# Editing a minibinder against a bacterial HPr protein

The target was a bacterial HPr family phosphocarrier protein.

Target sequence: MPAPPKILTQSVTVTNEKGLHARTAAQIVAEVQRFPEAVLYVERDGYKVDGRSVLGLLTLSATQGTKLTLHISGKEAPALLAALTALFASGFLSAAPE

Starting binder: MSAAERAARHMRLEESIEKNPRLRRRFDRLMVEILRAARAAGSANPDEATERKFRRLLKRFRRLLVKAKRMNGDPIDEDDLEDQ

Computed backbone of the complex, before any changes:
Amino acid sequence: MPAPPKILTQSVTVTNEKGLHARTAAQIVAEVQRFPEAVLYVERDGYKVDGRSVLGLLTLSATQGTKLTLHISGKEAPALLAALTALFASGFLSAAPE
Amino acid sequence: MSAAERAARHMRLEESIEKNPRLRRRFDRLMVEILRAARAAGSANPDEATERKFRRLLKRFRRLLVKAKRMNGDPIDEDDLEDQ
């Protein structure tokens, strides 16, 4: 049996004005999909949701200023962590502004 | 309303979708399109048609969410009704 997966944890802050909503949840899940060898759970105040679920992410009800904890495991965890850190730091900017 | 209460309402929403096969199929098909559109819109040079498609799909998702909330008897909040 392989060794238990190591879990990387990282605090991030929702900085965009509208908070975590349908668009930004979809952006997160799309990023996670780039890394099939990574698993993401997102936690708020002890409540964890599957990072591959748009509906799950919406249940966090994260508004602007909310701090979330990312729990990332798997072979691609460092790469996904870097991508998600950048996404949160940008305030979920895309090529087209909101 | 607390974050925990809001999360509990959204978890009931997920249950209702899971228990309704027609709604589940619409949700699943739409989600495939949304995630593909999100990747395209996040590319280095997305065009306006790509962004319009992403916004259209998100609007459809919010409408589906409202339908599921009405089936639960859950309140419809302003975020559910706004275009994104």

All structures and binding effects described here came from computation, not measurement.

## A to V at position 41, G to N at position 42

These edits rendered the binder more potent in the prediction. At the end of binder helix 2, G42 had made no lasting contact, whereas N42 hydrogen-bonded to the target's Q27 and E31. An amide can both donate and accept hydrogen bonds, which plausibly suited this polar patch. Position 41 only grazed the target before and after. The variant became the incumbent, the design to beat.

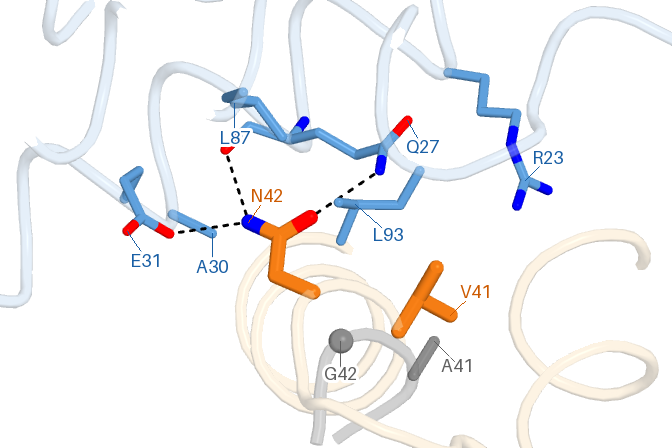
G to N at 42 and A to V at 41 near target Q27 and E31, with old side chains gray, new ones orange and target residues blue. Dashes in these pictures mark polar contacts in a single prediction; the text goes by what most predictions agree on, which may be fewer bonds.

## R to Q at position 6, L to F at 35, A to E at 38

Versus the incumbent, this variant was predicted to be a far weaker binder. It could not be placed reliably on the target. Binder L35 had rested against target A26, V29 and Q33, and binder A38 against A26. A ring or a charge may have fitted this largely nonpolar patch poorly; R6 had been marginal.

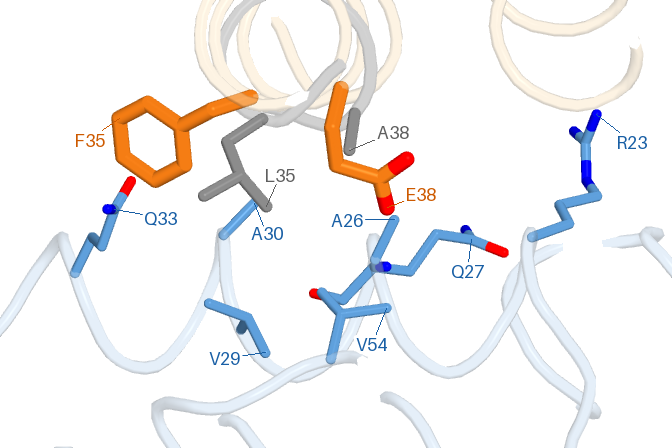
L to F at 35 and A to E at 38, overlaid on the earlier pose near target A26, V29 and Q33.

## A to M at position 7, E to K at 14, P to A at 46

Once these edits were made, the modelled interaction was strengthened. In binder helix 1, M7 kept the contact with target Y47 and added a backbone hydrogen bond to S61. Where E14 had met only target L55, K14 also reached G56 and T59, perhaps through its longer hydrocarbon stem. Loop residue A46 merely brushed the target. The credit could not be divided, and all three edits were carried forward.

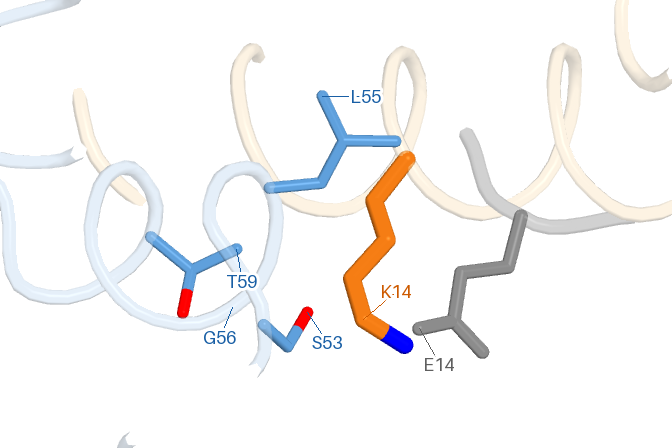
E to K at 14 beside target L55, G56 and T59.

## I to M at position 17, A to L at 38, E to K at 48

What these edits did to predicted binding was weaken it greatly. Binder M17 lost the hold I17 had on target L55, and K48 lost a faint contact. L38 met the same target residues as A38, A26 and Q27, but the binder shifted and its H10 left target L58. The larger leucine may have acted as a wedge.

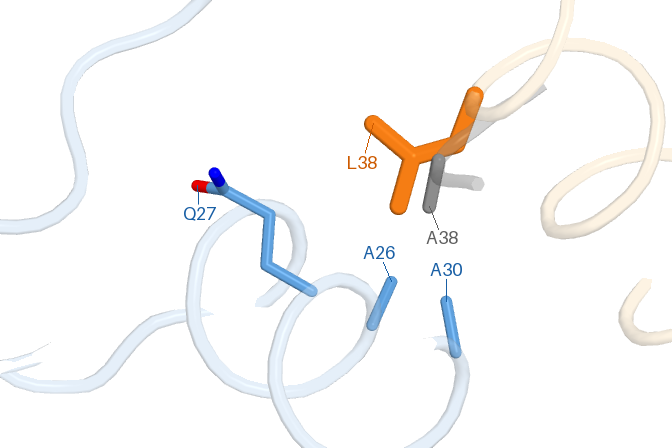
A to L at 38 beside target A26, Q27 and A30.

## R to H at position 6, M to Q at 7, L to V at 58

When these edits were applied, computed binding went down. Binder H6 and Q7 formed new hydrogen bonds with target Y47, and V58 kept the leucine's contacts with target A22 and R23. However, binder H10 lost its bonds to target L58 and S61. The new bonds apparently did not repay the rearrangement of helix 1.

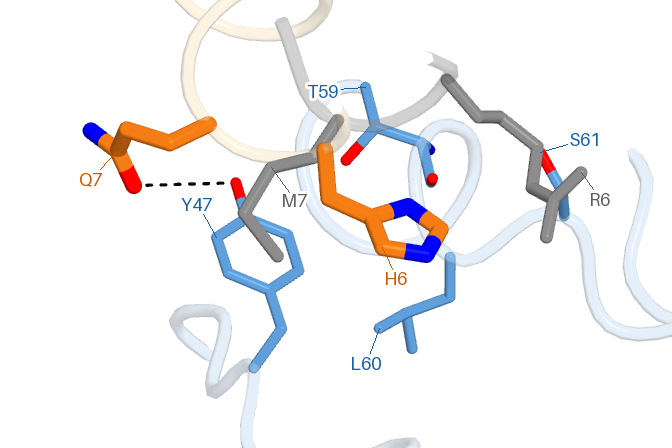
R to H at 6 and M to Q at 7 near target Y47 and T59, with the old binder overlaid on the new pose.

## K to Y at position 14, N to G at 42, A to P at 44

This combination rendered the binder less potent in the model. Binder Y14 retained target L55 and T59 but not G56, and P44 lost a slight touch on A95. G42, lacking a side chain, gave up every bond to target Q27 and E31, a likely part of the cost.

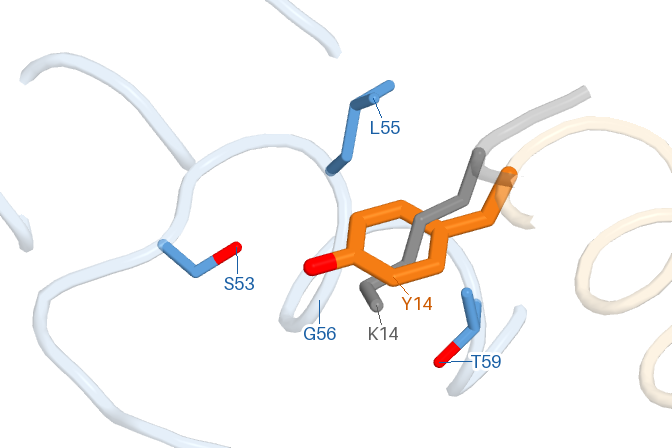
K to Y at 14 beside target L55, G56 and T59.

## M to D at position 11, L to W at 35, E to L at 51

Against the incumbent, this variant was probably a much weaker binder, by prediction. No dependable complex emerged. The edits put a short acid where binder M11 had met target Y47 and T59, enlarged position 35, and removed binder E51's salt bridge with target R23. Any could have been responsible.

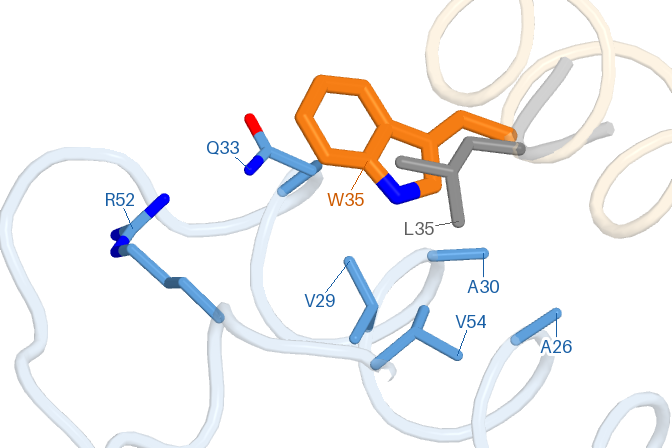
L to W at 35 with target A26, V29 and Q33.

## F to V at position 27, I to A at 34, F to M at 54

With these edits made, the predicted interaction was undermined. Binder V27 scarcely reached target L55, which F27 had covered, and A34 lost a marginal contact. In helix 3, F54 had spanned target R23, A26 and Q27, but M54 met only R23. The broad rings probably supplied coverage that smaller side chains could not.

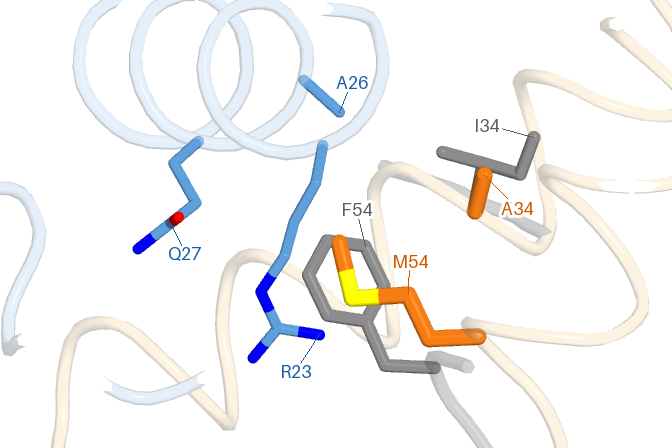
F to M at 54 and I to A at 34 near target R23, A26 and Q27.

## M to E at position 7, N to G at 42

The computed effect of this pair was to weaken binding. Binder E7 still lay against target Y47 but lost the backbone bond to S61, and neighboring helix 1 contacts loosened. G42 again surrendered the bonds to target Q27 and E31, so the glutamate could not be blamed alone.

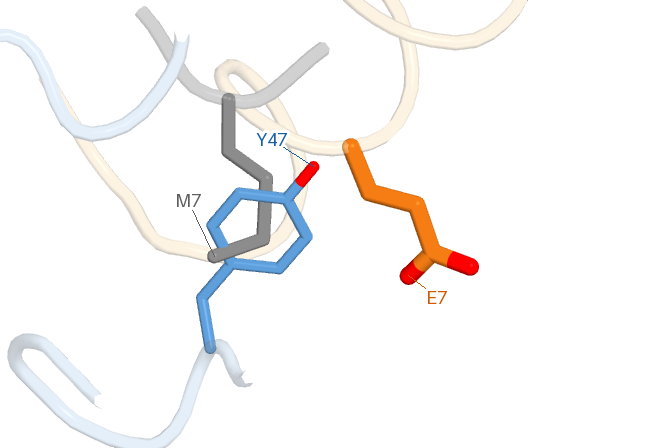
M to E at 7 beside target Y47, with the old binder overlaid on the new pose.

## M to F at position 7, F to M at 27, I to K at 34

On applying these edits, predicted binding fell sharply. The model found no trustworthy binding arrangement. A rigid ring replaced flexible binder M7 beside target Y47, the ring against target L55 was removed, and a charge arrived near target A26. Their separate effects remained unknown.

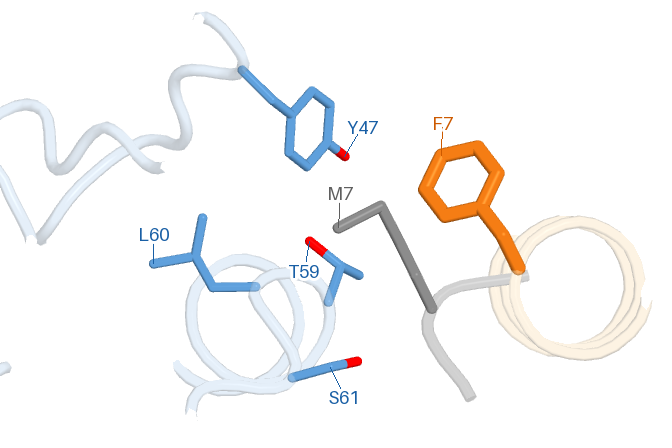
M to F at 7, overlaid on the earlier pose near target Y47 and S61.

## R to S at position 6, H to I at 10, V to N at 41

These edits left the binder far less potent in the prediction. Binder H10 had hydrogen-bonded to target S61 and the L58 backbone, which isoleucine's side chain cannot do; I10 touched only T59. S6 stayed peripheral, and N41 lost valine's contact with target S94. The missing bonds at position 10 seemed the likeliest cause.

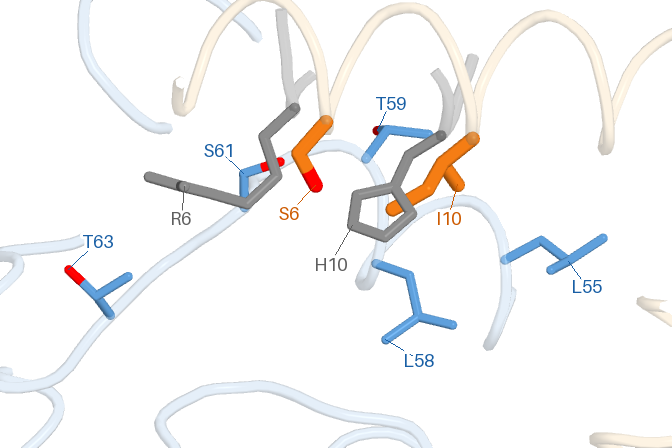
H to I at 10 and R to S at 6 near target L58, T59 and S61.

## M to R at position 7, L to V at 35, F to R at 61

Relative to the incumbent, this variant was expected to be the weaker binder. Binder R7 met target Y47 and T59 but lost the S61 bond. The shorter V35 exchanged target A26 and Q33 for A30. R61 kept target A22 but lost F61's contact with V54, suggesting that charge was a poor substitute on this hydrophobic surface.

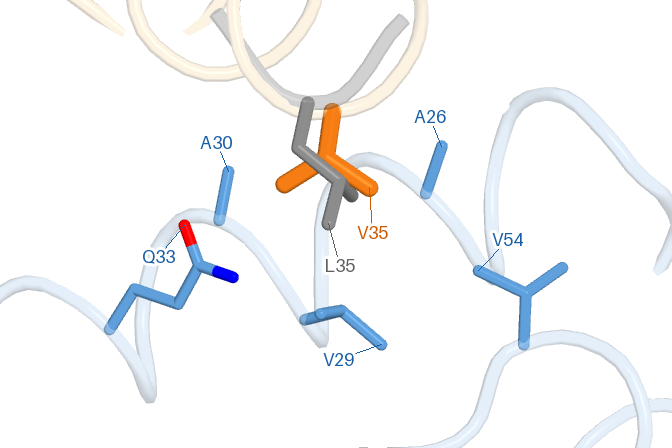
L to V at 35 with target A26, V29, A30 and Q33.

## H to K at position 10, M to R at 11, I to V at 34

Once these edits were in place, the computed interaction was strengthened. Binder K10 lost target L58 but kept T59 and the S61 hydrogen bond. R11 met target Y47 and T59 as methionine had, and V34 remained marginal. Elsewhere, binder M7 reached target R44 and binder F61 reached target L58. Long stems with polar tips may have suited this site, though the contacts did not clearly explain the gain. This variant became the incumbent.

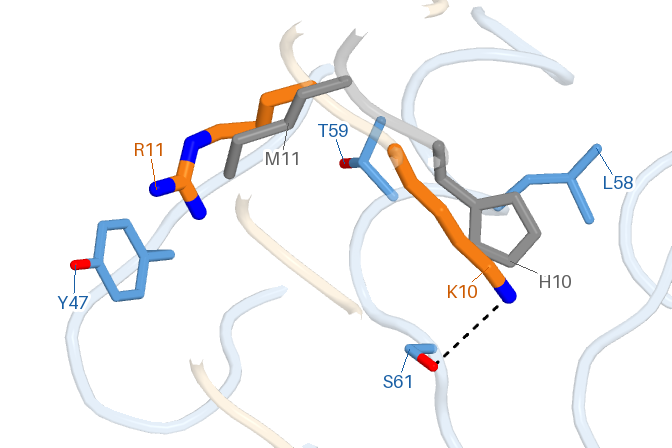
H to K at 10 and M to R at 11 near target Y47, T59 and S61.

## A to V at position 38, R to K at 55

What this pair did to modelled binding was weaken it. Binder V38 added target Q27 and A30 to alanine's A26 contact, but binder N42 lost its bonds to Q27, possibly through crowding. K55 also failed to keep R55's salt bridge with target E98, despite carrying the same charge.

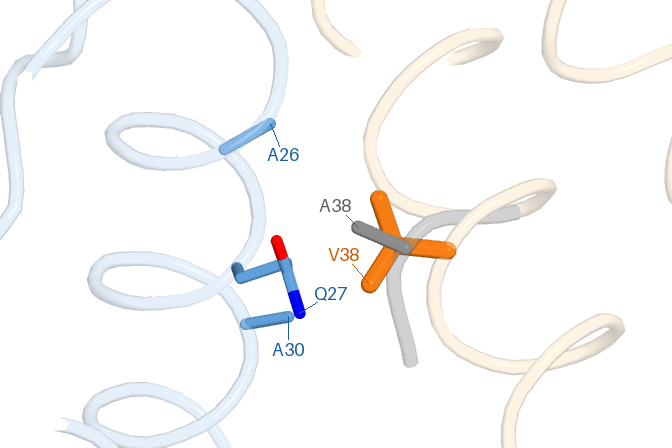
A to V at 38 beside target A26, Q27 and A30.

## R to Y at position 11, A to G at 46, L to A at 58

With these edits applied, predicted binding went down. Binder Y11 only skimmed target Y47 and T59, where R11 had sat closely. A58 kept target R23 but lost A22, and G46 lost its faint contacts. Thinner packing in helices 1 and 3 was a plausible explanation.

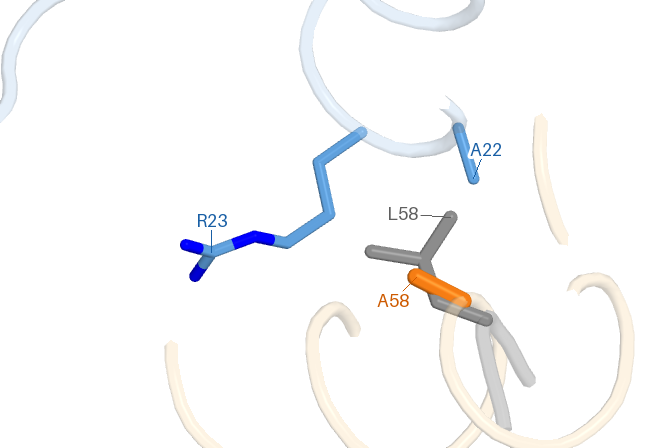
L to A at 58 beside target A22 and R23.

## K to P at position 14, E to M at 51

This pair rendered the binder much less potent by computation. Its position on the target became uncertain. Proline removed the side chain spanning target L55, G56 and T59 and may have distorted helix 1. Methionine could not replace binder E51's salt bridge with target R23.

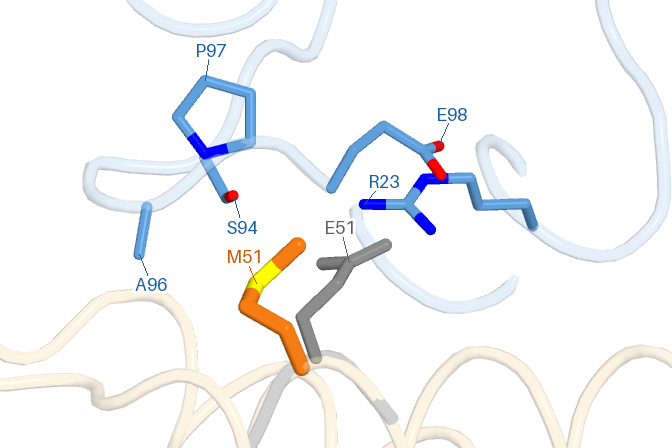
E to M at 51, overlaid on the earlier pose near target R23 and E98.

## A to D at position 3, M to R at 31, D to F at 47

Versus the incumbent, this variant was predicted to be about as good a binder. Binder D3 gained a salt bridge with target R44, while R31 traded methionine's contact with target V54 for a hydrogen bond to the R52 backbone. F47 made no stable contact. Gains and losses may have cancelled, and the incumbent stayed.

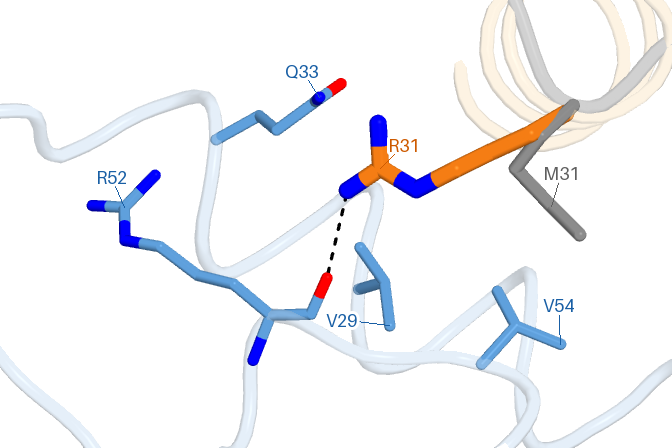
M to R at 31 near target R52 and V54.

## I to W at position 17, V to L at 41, A to M at 44

After these edits, the modelled interaction was severely undermined. Binder W17 still met target L55, but binder K10 lost target S61, perhaps because the large ring displaced helix 1. L41 gave up target S94 for glancing contacts, and M44 found no partner.

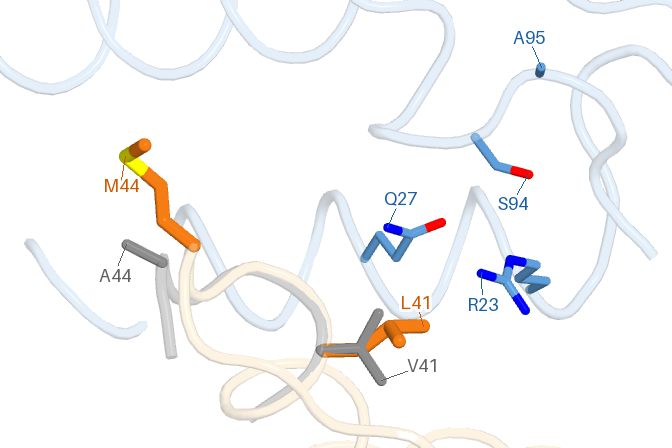
V to L at 41 and A to M at 44 near target Q27, S94 and A95.

## The resulting design

The best design carried M7, K10, R11, K14, V34, V41, N42 and A46, and was predicted to bind far better than the starting binder.

Final sequence: MSAAERMARKRRLKESIEKNPRLRRRFDRLMVEVLRAARAVNSANADEATERKFRRLLKRFRRLLVKAKRMNGDPIDEDDLEDQ

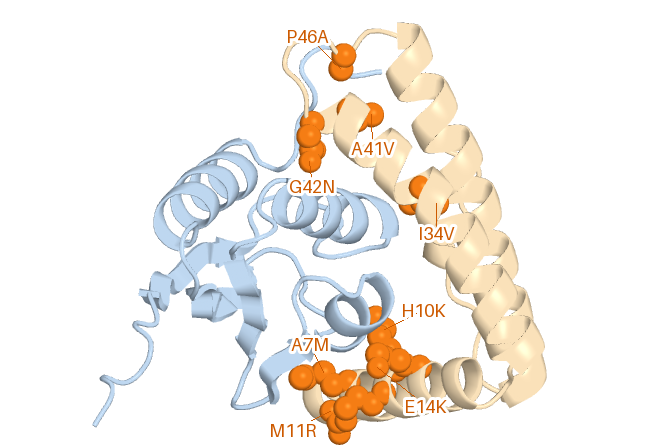
The final complex, with the target pale blue, the binder pale orange and side chains differing from the start as orange spheres.

## What the predictions favored

Because edits came in groups, each preference was an inference. In binder helix 1, the predictions favored long, flexible side chains at 7, 10, 11 and 14, lying across target Y47, T59 and L55, with a hydrogen bond from position 10 to target S61. They favored hydrophobic cover of target A22, V54 and L55 by binder I17, F27, L58 and F61. Around target A26, they favored leucine at binder position 35, a small alanine at 38 and phenylalanine at 54.

The favored polar partners were binder N42 for target Q27 and E31, binder E51 for target R23, and binder R55 for target E98. The predictions argued against rings at 35, anything larger at 38, proline at 14, glycine at 42 and nonpolar residues at 10 or 51. New contacts brought no predicted benefit when established hydrogen bonds were lost in several of these variants.